The target was a DnaJ domain-containing protein from Gammaproteobacteria, possibly a single domain of it.

Target sequence: MLNERRRQESGPAKPSEDLSTAEAYALLELKKGCSPEELKRAYRRMMNRYHPDKLASKGLPEEMMRIATEKTRKIKAAYEHLRQVHSTR

Starting nanobody binder (both chains numbered sequentially): QVKLEESGGGLVQAGRSLRLSCAASEHTSSDSVLGWFRQAPGKERESVAVISLSGGRTSYADSVKGRFTISRDNAKKTLYLQMNSLKPEDTAVYYCAALSIRNLGPDSWGQGTQVTVSS

All structures, and all verdicts on whether a mutation strengthened, weakened or maintained binding, were computed rather than measured.

Round 1 combined S52N in CDR2 with N103W in CDR3. Binder S52 had rested against target E63, while N103 only grazed target K58. The variant was a better predicted binder and became the template. N52 added a hydrogen bond to E63, and W103 lay against target R49. Binder R102 gained a backbone hydrogen bond to target Y50, although some neighboring packing was lost. The longer reach of the amide and the broad face of the indole could both have helped.

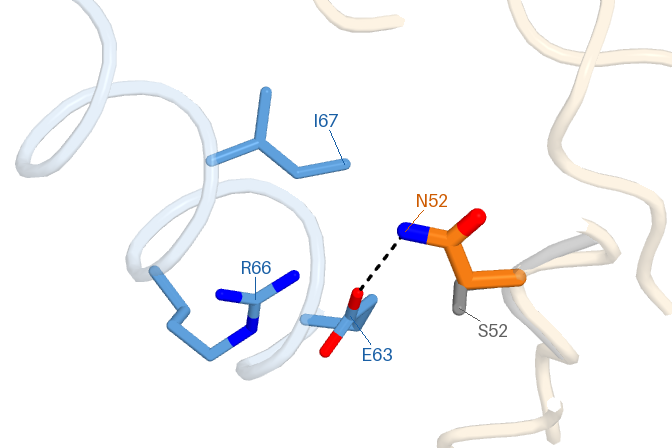
S52N near target E63, R66 and I67, with the old side chain gray, the new one orange and target residues blue. The close-ups each come from a single predicted structure, whose polar contacts are dashed; the text goes by what most predictions agree on, which may be fewer bonds.

Round 2 paired N52S with R102W in CDR3. Binder N52 had hydrogen-bonded to target E63, and R102 had formed a salt bridge with target E29, close to R49 and Y50. Predicted binding was far weaker, and the complex could not be modelled reliably. Since serine at 52 had supported an interface in the starting design, suspicion fell mainly on tryptophan, which cannot pair ionically with E29.

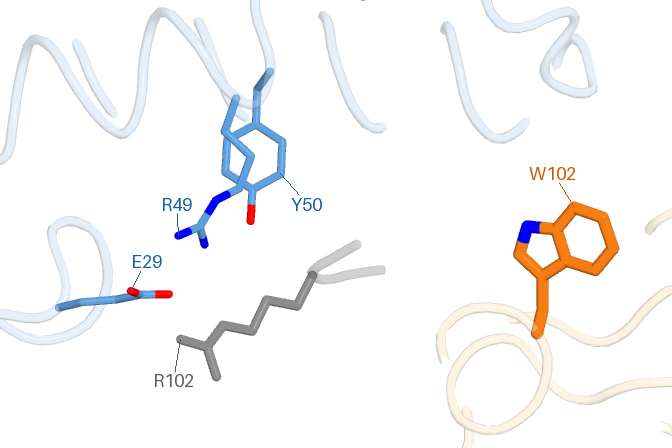
R102W overlaid on the template's pose, with target E29, R49 and Y50.

Round 3 introduced S100E and W103Q, both in CDR3. Binder S100 had only brushed target M64, whereas W103 had leaned on target R49. This variant ranked far lower, with no dependable binding geometry. A charge beside the nonpolar M64 or removal of the aromatic ring might have been responsible.

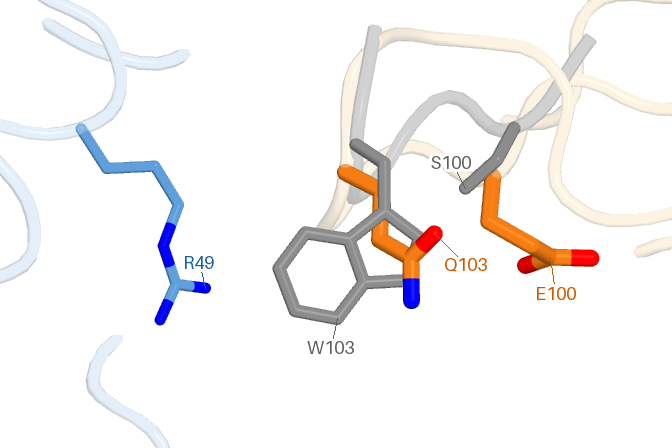
W103Q and S100E, shown with target R49.

In round 4, S100A replaced the serine at the edge of target M64, and R102Y replaced the arginine paired with target E29. The mutations were predicted to be highly damaging, and the binder's placement became uncertain. Alanine was the milder substitution, so loss of the salt bridge seemed the likelier cause, though the serine hydroxyl might also have supported the loop.

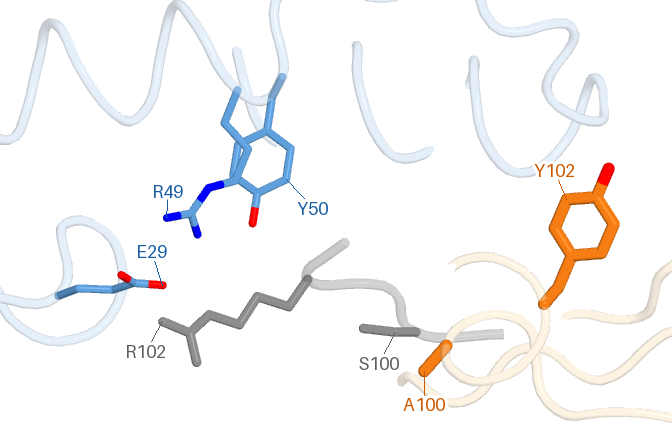
R102Y and S100A superimposed on the template's pose, with target E29, R49 and Y50.

Round 5 tested R102Y alongside V50H in CDR2. Binder V50 had sat against target P61 and E63, and R102 had engaged target E29. The result was greatly inferior by the score and yielded no trustworthy complex. Besides losing the positive charge at 102, it placed a larger, polar ring against the proline, and either change could have been disruptive.

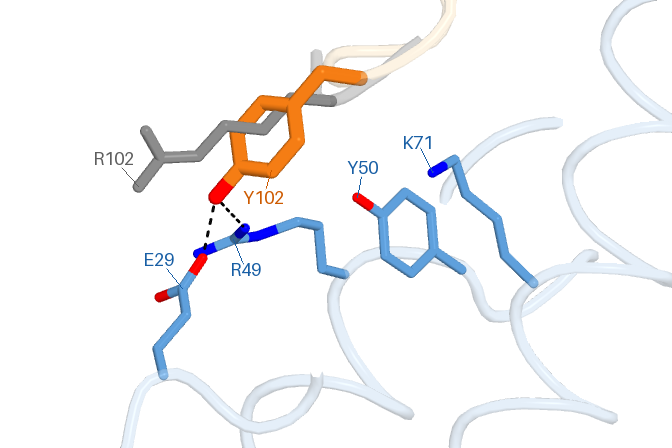
R102Y with target E29, R49, Y50 and K71.

Round 6 combined S100T, at the position skirting target M64, with L104R in CDR3. Binder L104 had nestled among target Y50, L55, M64 and A68. The variant was a much poorer predicted binder, without a well-defined pose. Burying a charge in this hydrophobic pocket was probably costly, although threonine's contribution was not separated.

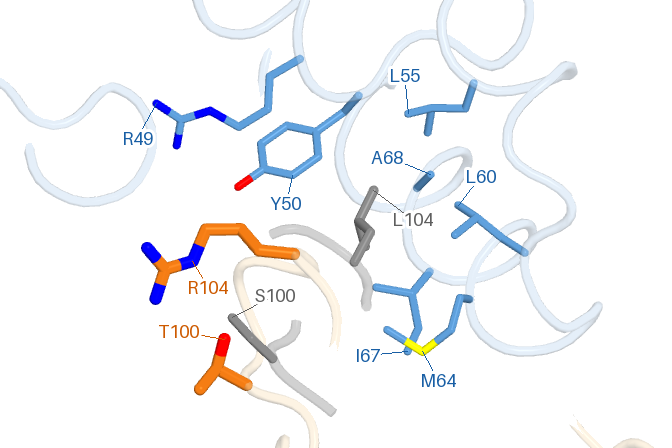
L104R and S100T placed on the template's pose, with target residues including Y50, L55, M64 and A68.

Round 7 made the single mutation N52L, at the binder asparagine that hydrogen-bonded to target E63. Predicted binding weakened sharply, and no reliable docking arrangement emerged. Leucine resembles asparagine in size but offers a carboxylate no hydrogen-bond donor. Together with the earlier serine, this suggested that the site suited a small polar side chain.

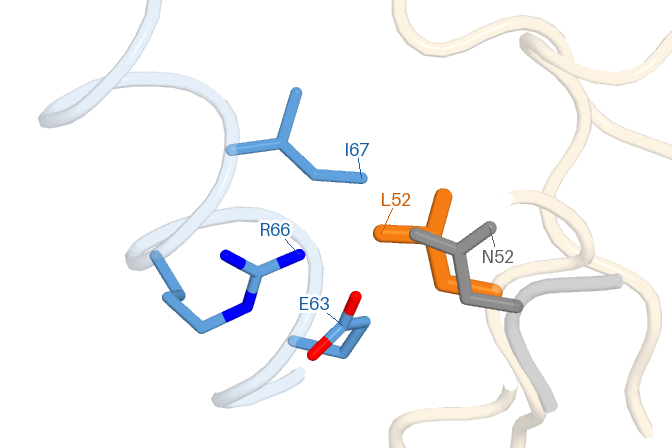
N52L overlaid on the template's pose, with target E63, R66 and I67.

Round 8 brought together S100D and W103F, altering the binder serine bordering target M64 and the tryptophan against target R49. The pair ranked far below the template, and its interface could not be assigned with confidence. Phenylalanine preserved aromatic character, which made the acid at 100 a plausible culprit, but the smaller ring could also have contributed.

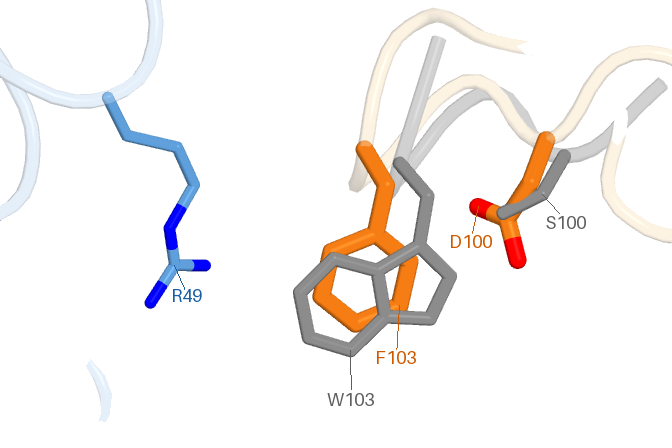
W103F and S100D, shown with target R49.

In round 9, V50W alone replaced the binder valine touching target P61 and E63. It was predicted to be severely damaging and left the binding mode unresolved. The indole was probably too bulky for the space against P61, an explanation that also fitted the histidine variant.

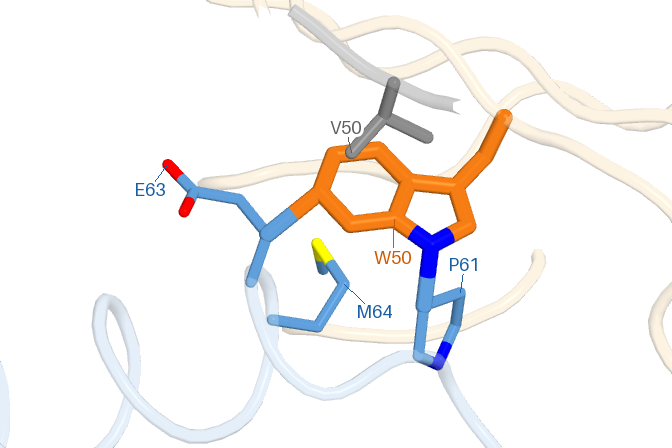
V50W with target P61, E63 and M64.

Round 10 changed CDR3 through L99F and G105D. Binder L99 had pressed against target M64, which G105 contacted only marginally. The variant was far inferior by the score, and no credible complex was obtained. Phenylalanine might have crowded M64, or aspartate might have been ill suited to the nonpolar surface nearby.

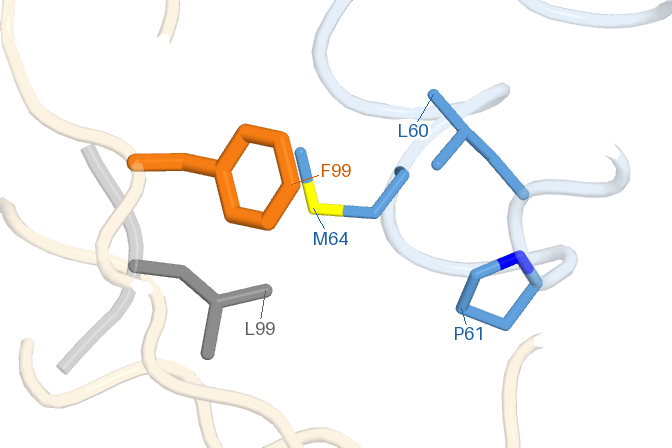
L99F with target L60, P61 and M64.

Round 11 paired D31N in CDR1 with L104M. Binder D31 had made no persistent target contact, while L104 occupied the pocket of target Y50, L55, M64 and A68. Predicted binding was stronger, and both mutations entered the template. M104 kept those contacts, reached target L60 and formed a backbone hydrogen bond with target K58. Binder S47 and L99 now met target P61, although R102 lost its bond to Y50. Flexible methionine plausibly fitted the pocket better. N31 still lacked a stable contact, but an indirect effect was not excluded.

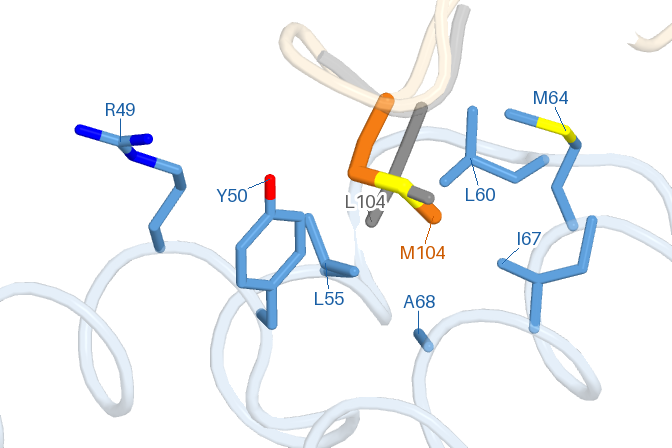
L104M with target residues including Y50, L55, L60, M64 and A68.

Round 12 applied W103L and M104L. In this template, binder W103 lay only at the fringe of target K58, while M104 filled the hydrophobic pocket. The variant ranked lower. L103 made no lasting contact, L104 retained only target Y50 and L55, and binder S47 and L99 lost their packing against target P61. This was consistent with methionine seating the loop better, though the loss of tryptophan confounded the comparison.

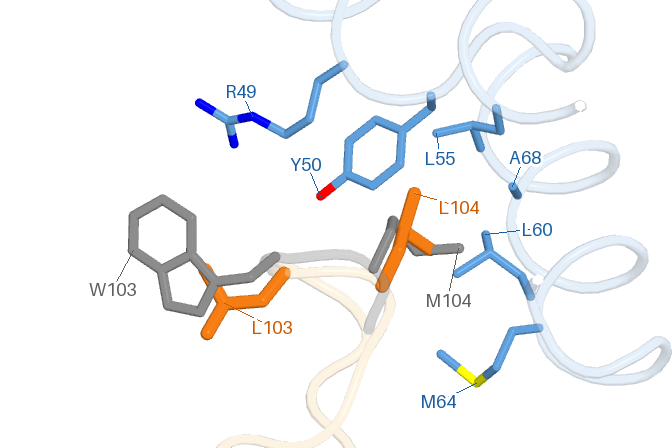
M104L and W103L with target R49, Y50, L55, L60, M64 and A68.

Round 13 tested R102D by itself, at the binder arginine that bridged to target E29 and lay near target R49. It gave a far poorer predicted binder. D102 scarcely reached R49 or Y50, and the salt bridge was gone; a new contact between binder M104 and target I67 did not compensate. Pairing with E29 apparently mattered more than relieving any repulsion from R49.

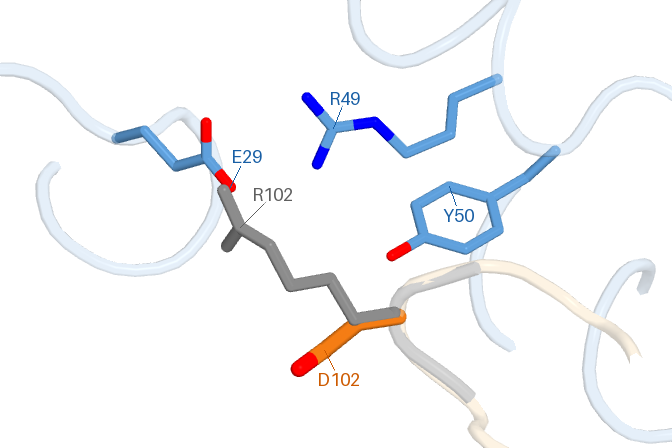
R102D with target E29, R49 and Y50.

In round 14, G105R replaced a binder glycine that lightly touched target L60 and M64. The mutation was predicted to be advantageous and was carried into the template. R105 was just as peripheral, so its own contacts did not explain the gain. Elsewhere, binder I101 regained packing against M64, R102 recovered its backbone bond to target Y50, and W103 returned to target R49. Replacing the flexible glycine might have steadied CDR3.

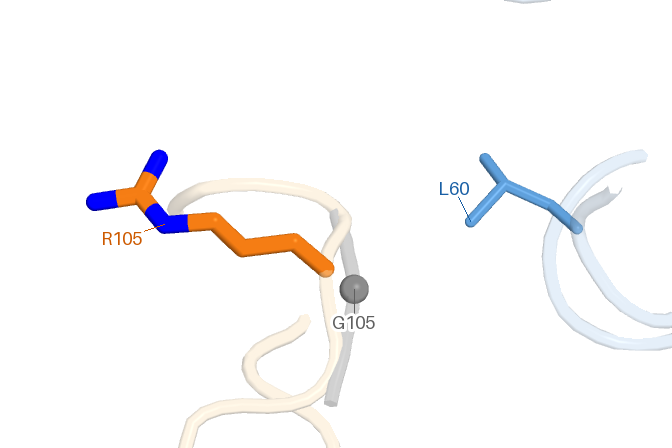
G105R beside target L60.

Round 15 combined I101L and R102K. Binder I101 had lain along target M64, I67 and K71, and R102 had bonded with target E29 and Y50. Predicted binding was weaker. L101 lost K71, and K102 kept the backbone bond to Y50 but not the salt bridge. A new ion pair between binder K65 and target E62 was insufficient to offset this. Positive charge alone seemed inadequate at 102, perhaps because lysine is shorter than arginine, although leucine could have shared the blame.

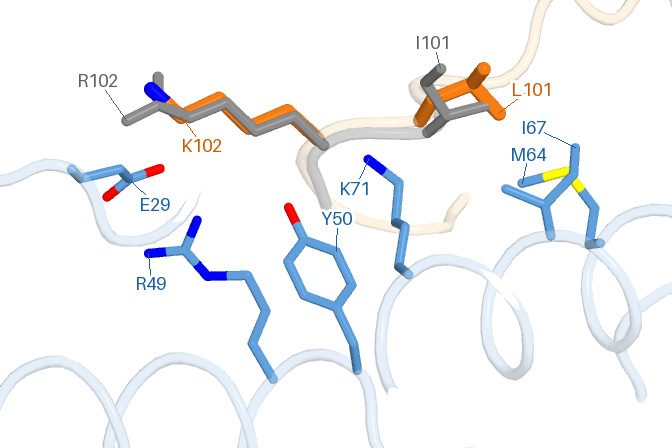
I101L and R102K with target E29, R49, Y50, M64, I67 and K71.

Round 16 examined W103F alone, at the binder residue resting on target R49. The variant was inferior by the score. F103 held no consistent contact, and binder R102 lost its backbone bond to target Y50, although M104 picked up target L60. The larger indole probably covered R49 more effectively, in keeping with the glutamine and leucine variants.

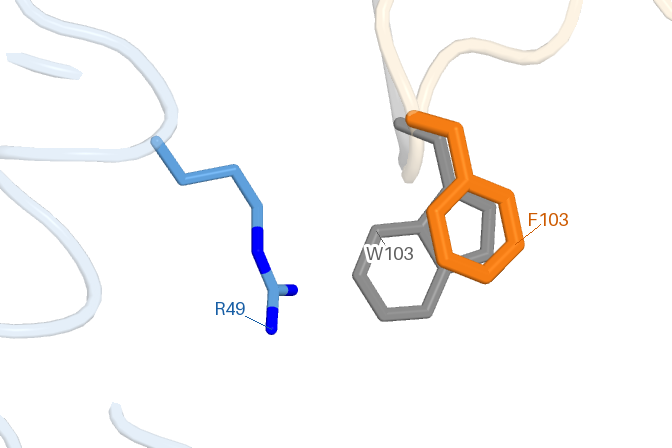
W103F beside target R49.

Round 17 joined R57T in CDR2 with R102F. Binder R57 had formed a salt bridge with target E63 and lain against the like-charged target R66, while R102 paired with target E29. The design ranked much lower, and its orientation on the target was uncertain. Removing the ionic anchors of both loops was the likely cause, but the importance of R57 alone remained unknown.

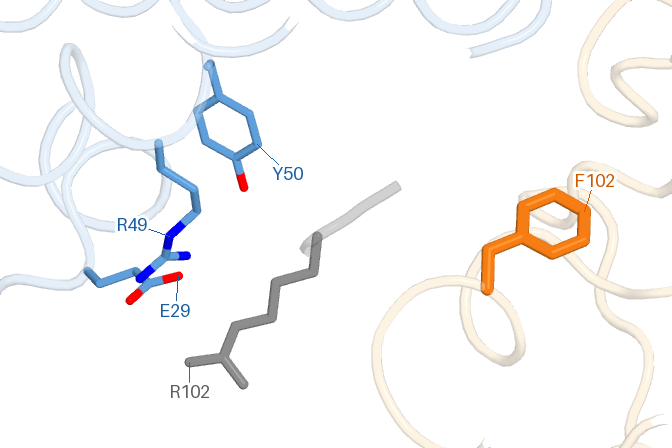
R102F superimposed on the template's pose, with target E29, R49 and Y50.

Round 18 introduced V50A at the binder valine contacting target P61 and E63. The mutation was predicted to be tolerated, ranking about level with the template, which was retained. A50 touched only P61, while binder F37 gained contact with P61 and S59 with target E62. These adjustments might have made up for the lost bulk, suggesting that the position accepted shrinkage more readily than enlargement.

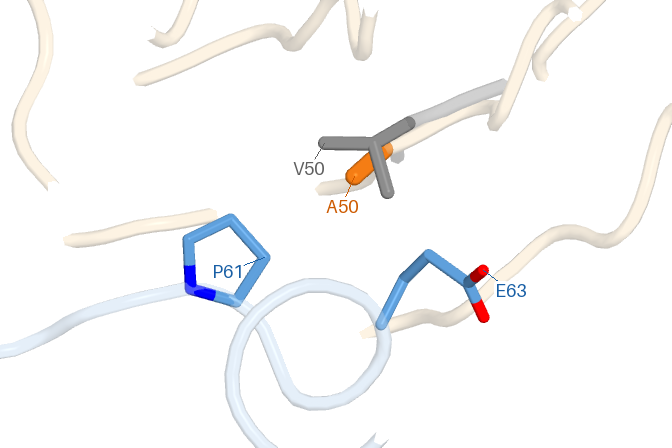
V50A with target P61 and E63.

The best design was that of round 14, carrying D31N, S52N, N103W, L104M and G105R. It was a far better predicted binder than the starting nanobody, and its interface was modelled with confidence.

Final sequence: QVKLEESGGGLVQAGRSLRLSCAASEHTSSNSVLGWFRQAPGKERESVAVINLSGGRTSYADSVKGRFTISRDNAKKTLYLQMNSLKPEDTAVYYCAALSIRWMRPDSWGQGTQVTVSS

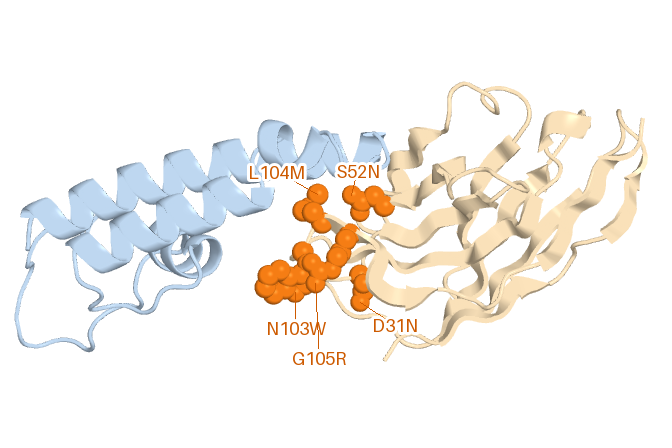
The final complex, with the target pale blue, the binder pale orange and side chains differing from the start as orange spheres.

Overall, the predictions favored a hydrophobic core flanked by polar anchors. Methionine at binder position 104 suited the pocket formed by helical target residues Y50, L55, M64 and A68. Binder V33, L99 and I101 added aliphatic cover for target M64, with I101 extending to I67 and K71. Target P61 was best met by a small nonpolar side chain, valine or alanine, at binder position 50.

On one flank, the predictions favored arginine at binder position 102 to reach target loop residue E29, and tryptophan at 103 against target R49. On the other, target E63 was held by binder N52 and R57, with S59 bonding to its backbone. Arginine was preferred to glycine at binder position 105, probably for indirect reasons.

The clearest changes to avoid in the binder were replacement of R102, a bulky residue at 50, leucine at 52 and a smaller ring at 103. Charge at 104, phenylalanine at 99, aspartate at 105 and substitutions of S100 also accompanied much weaker predicted binding, but were tested only alongside other mutations.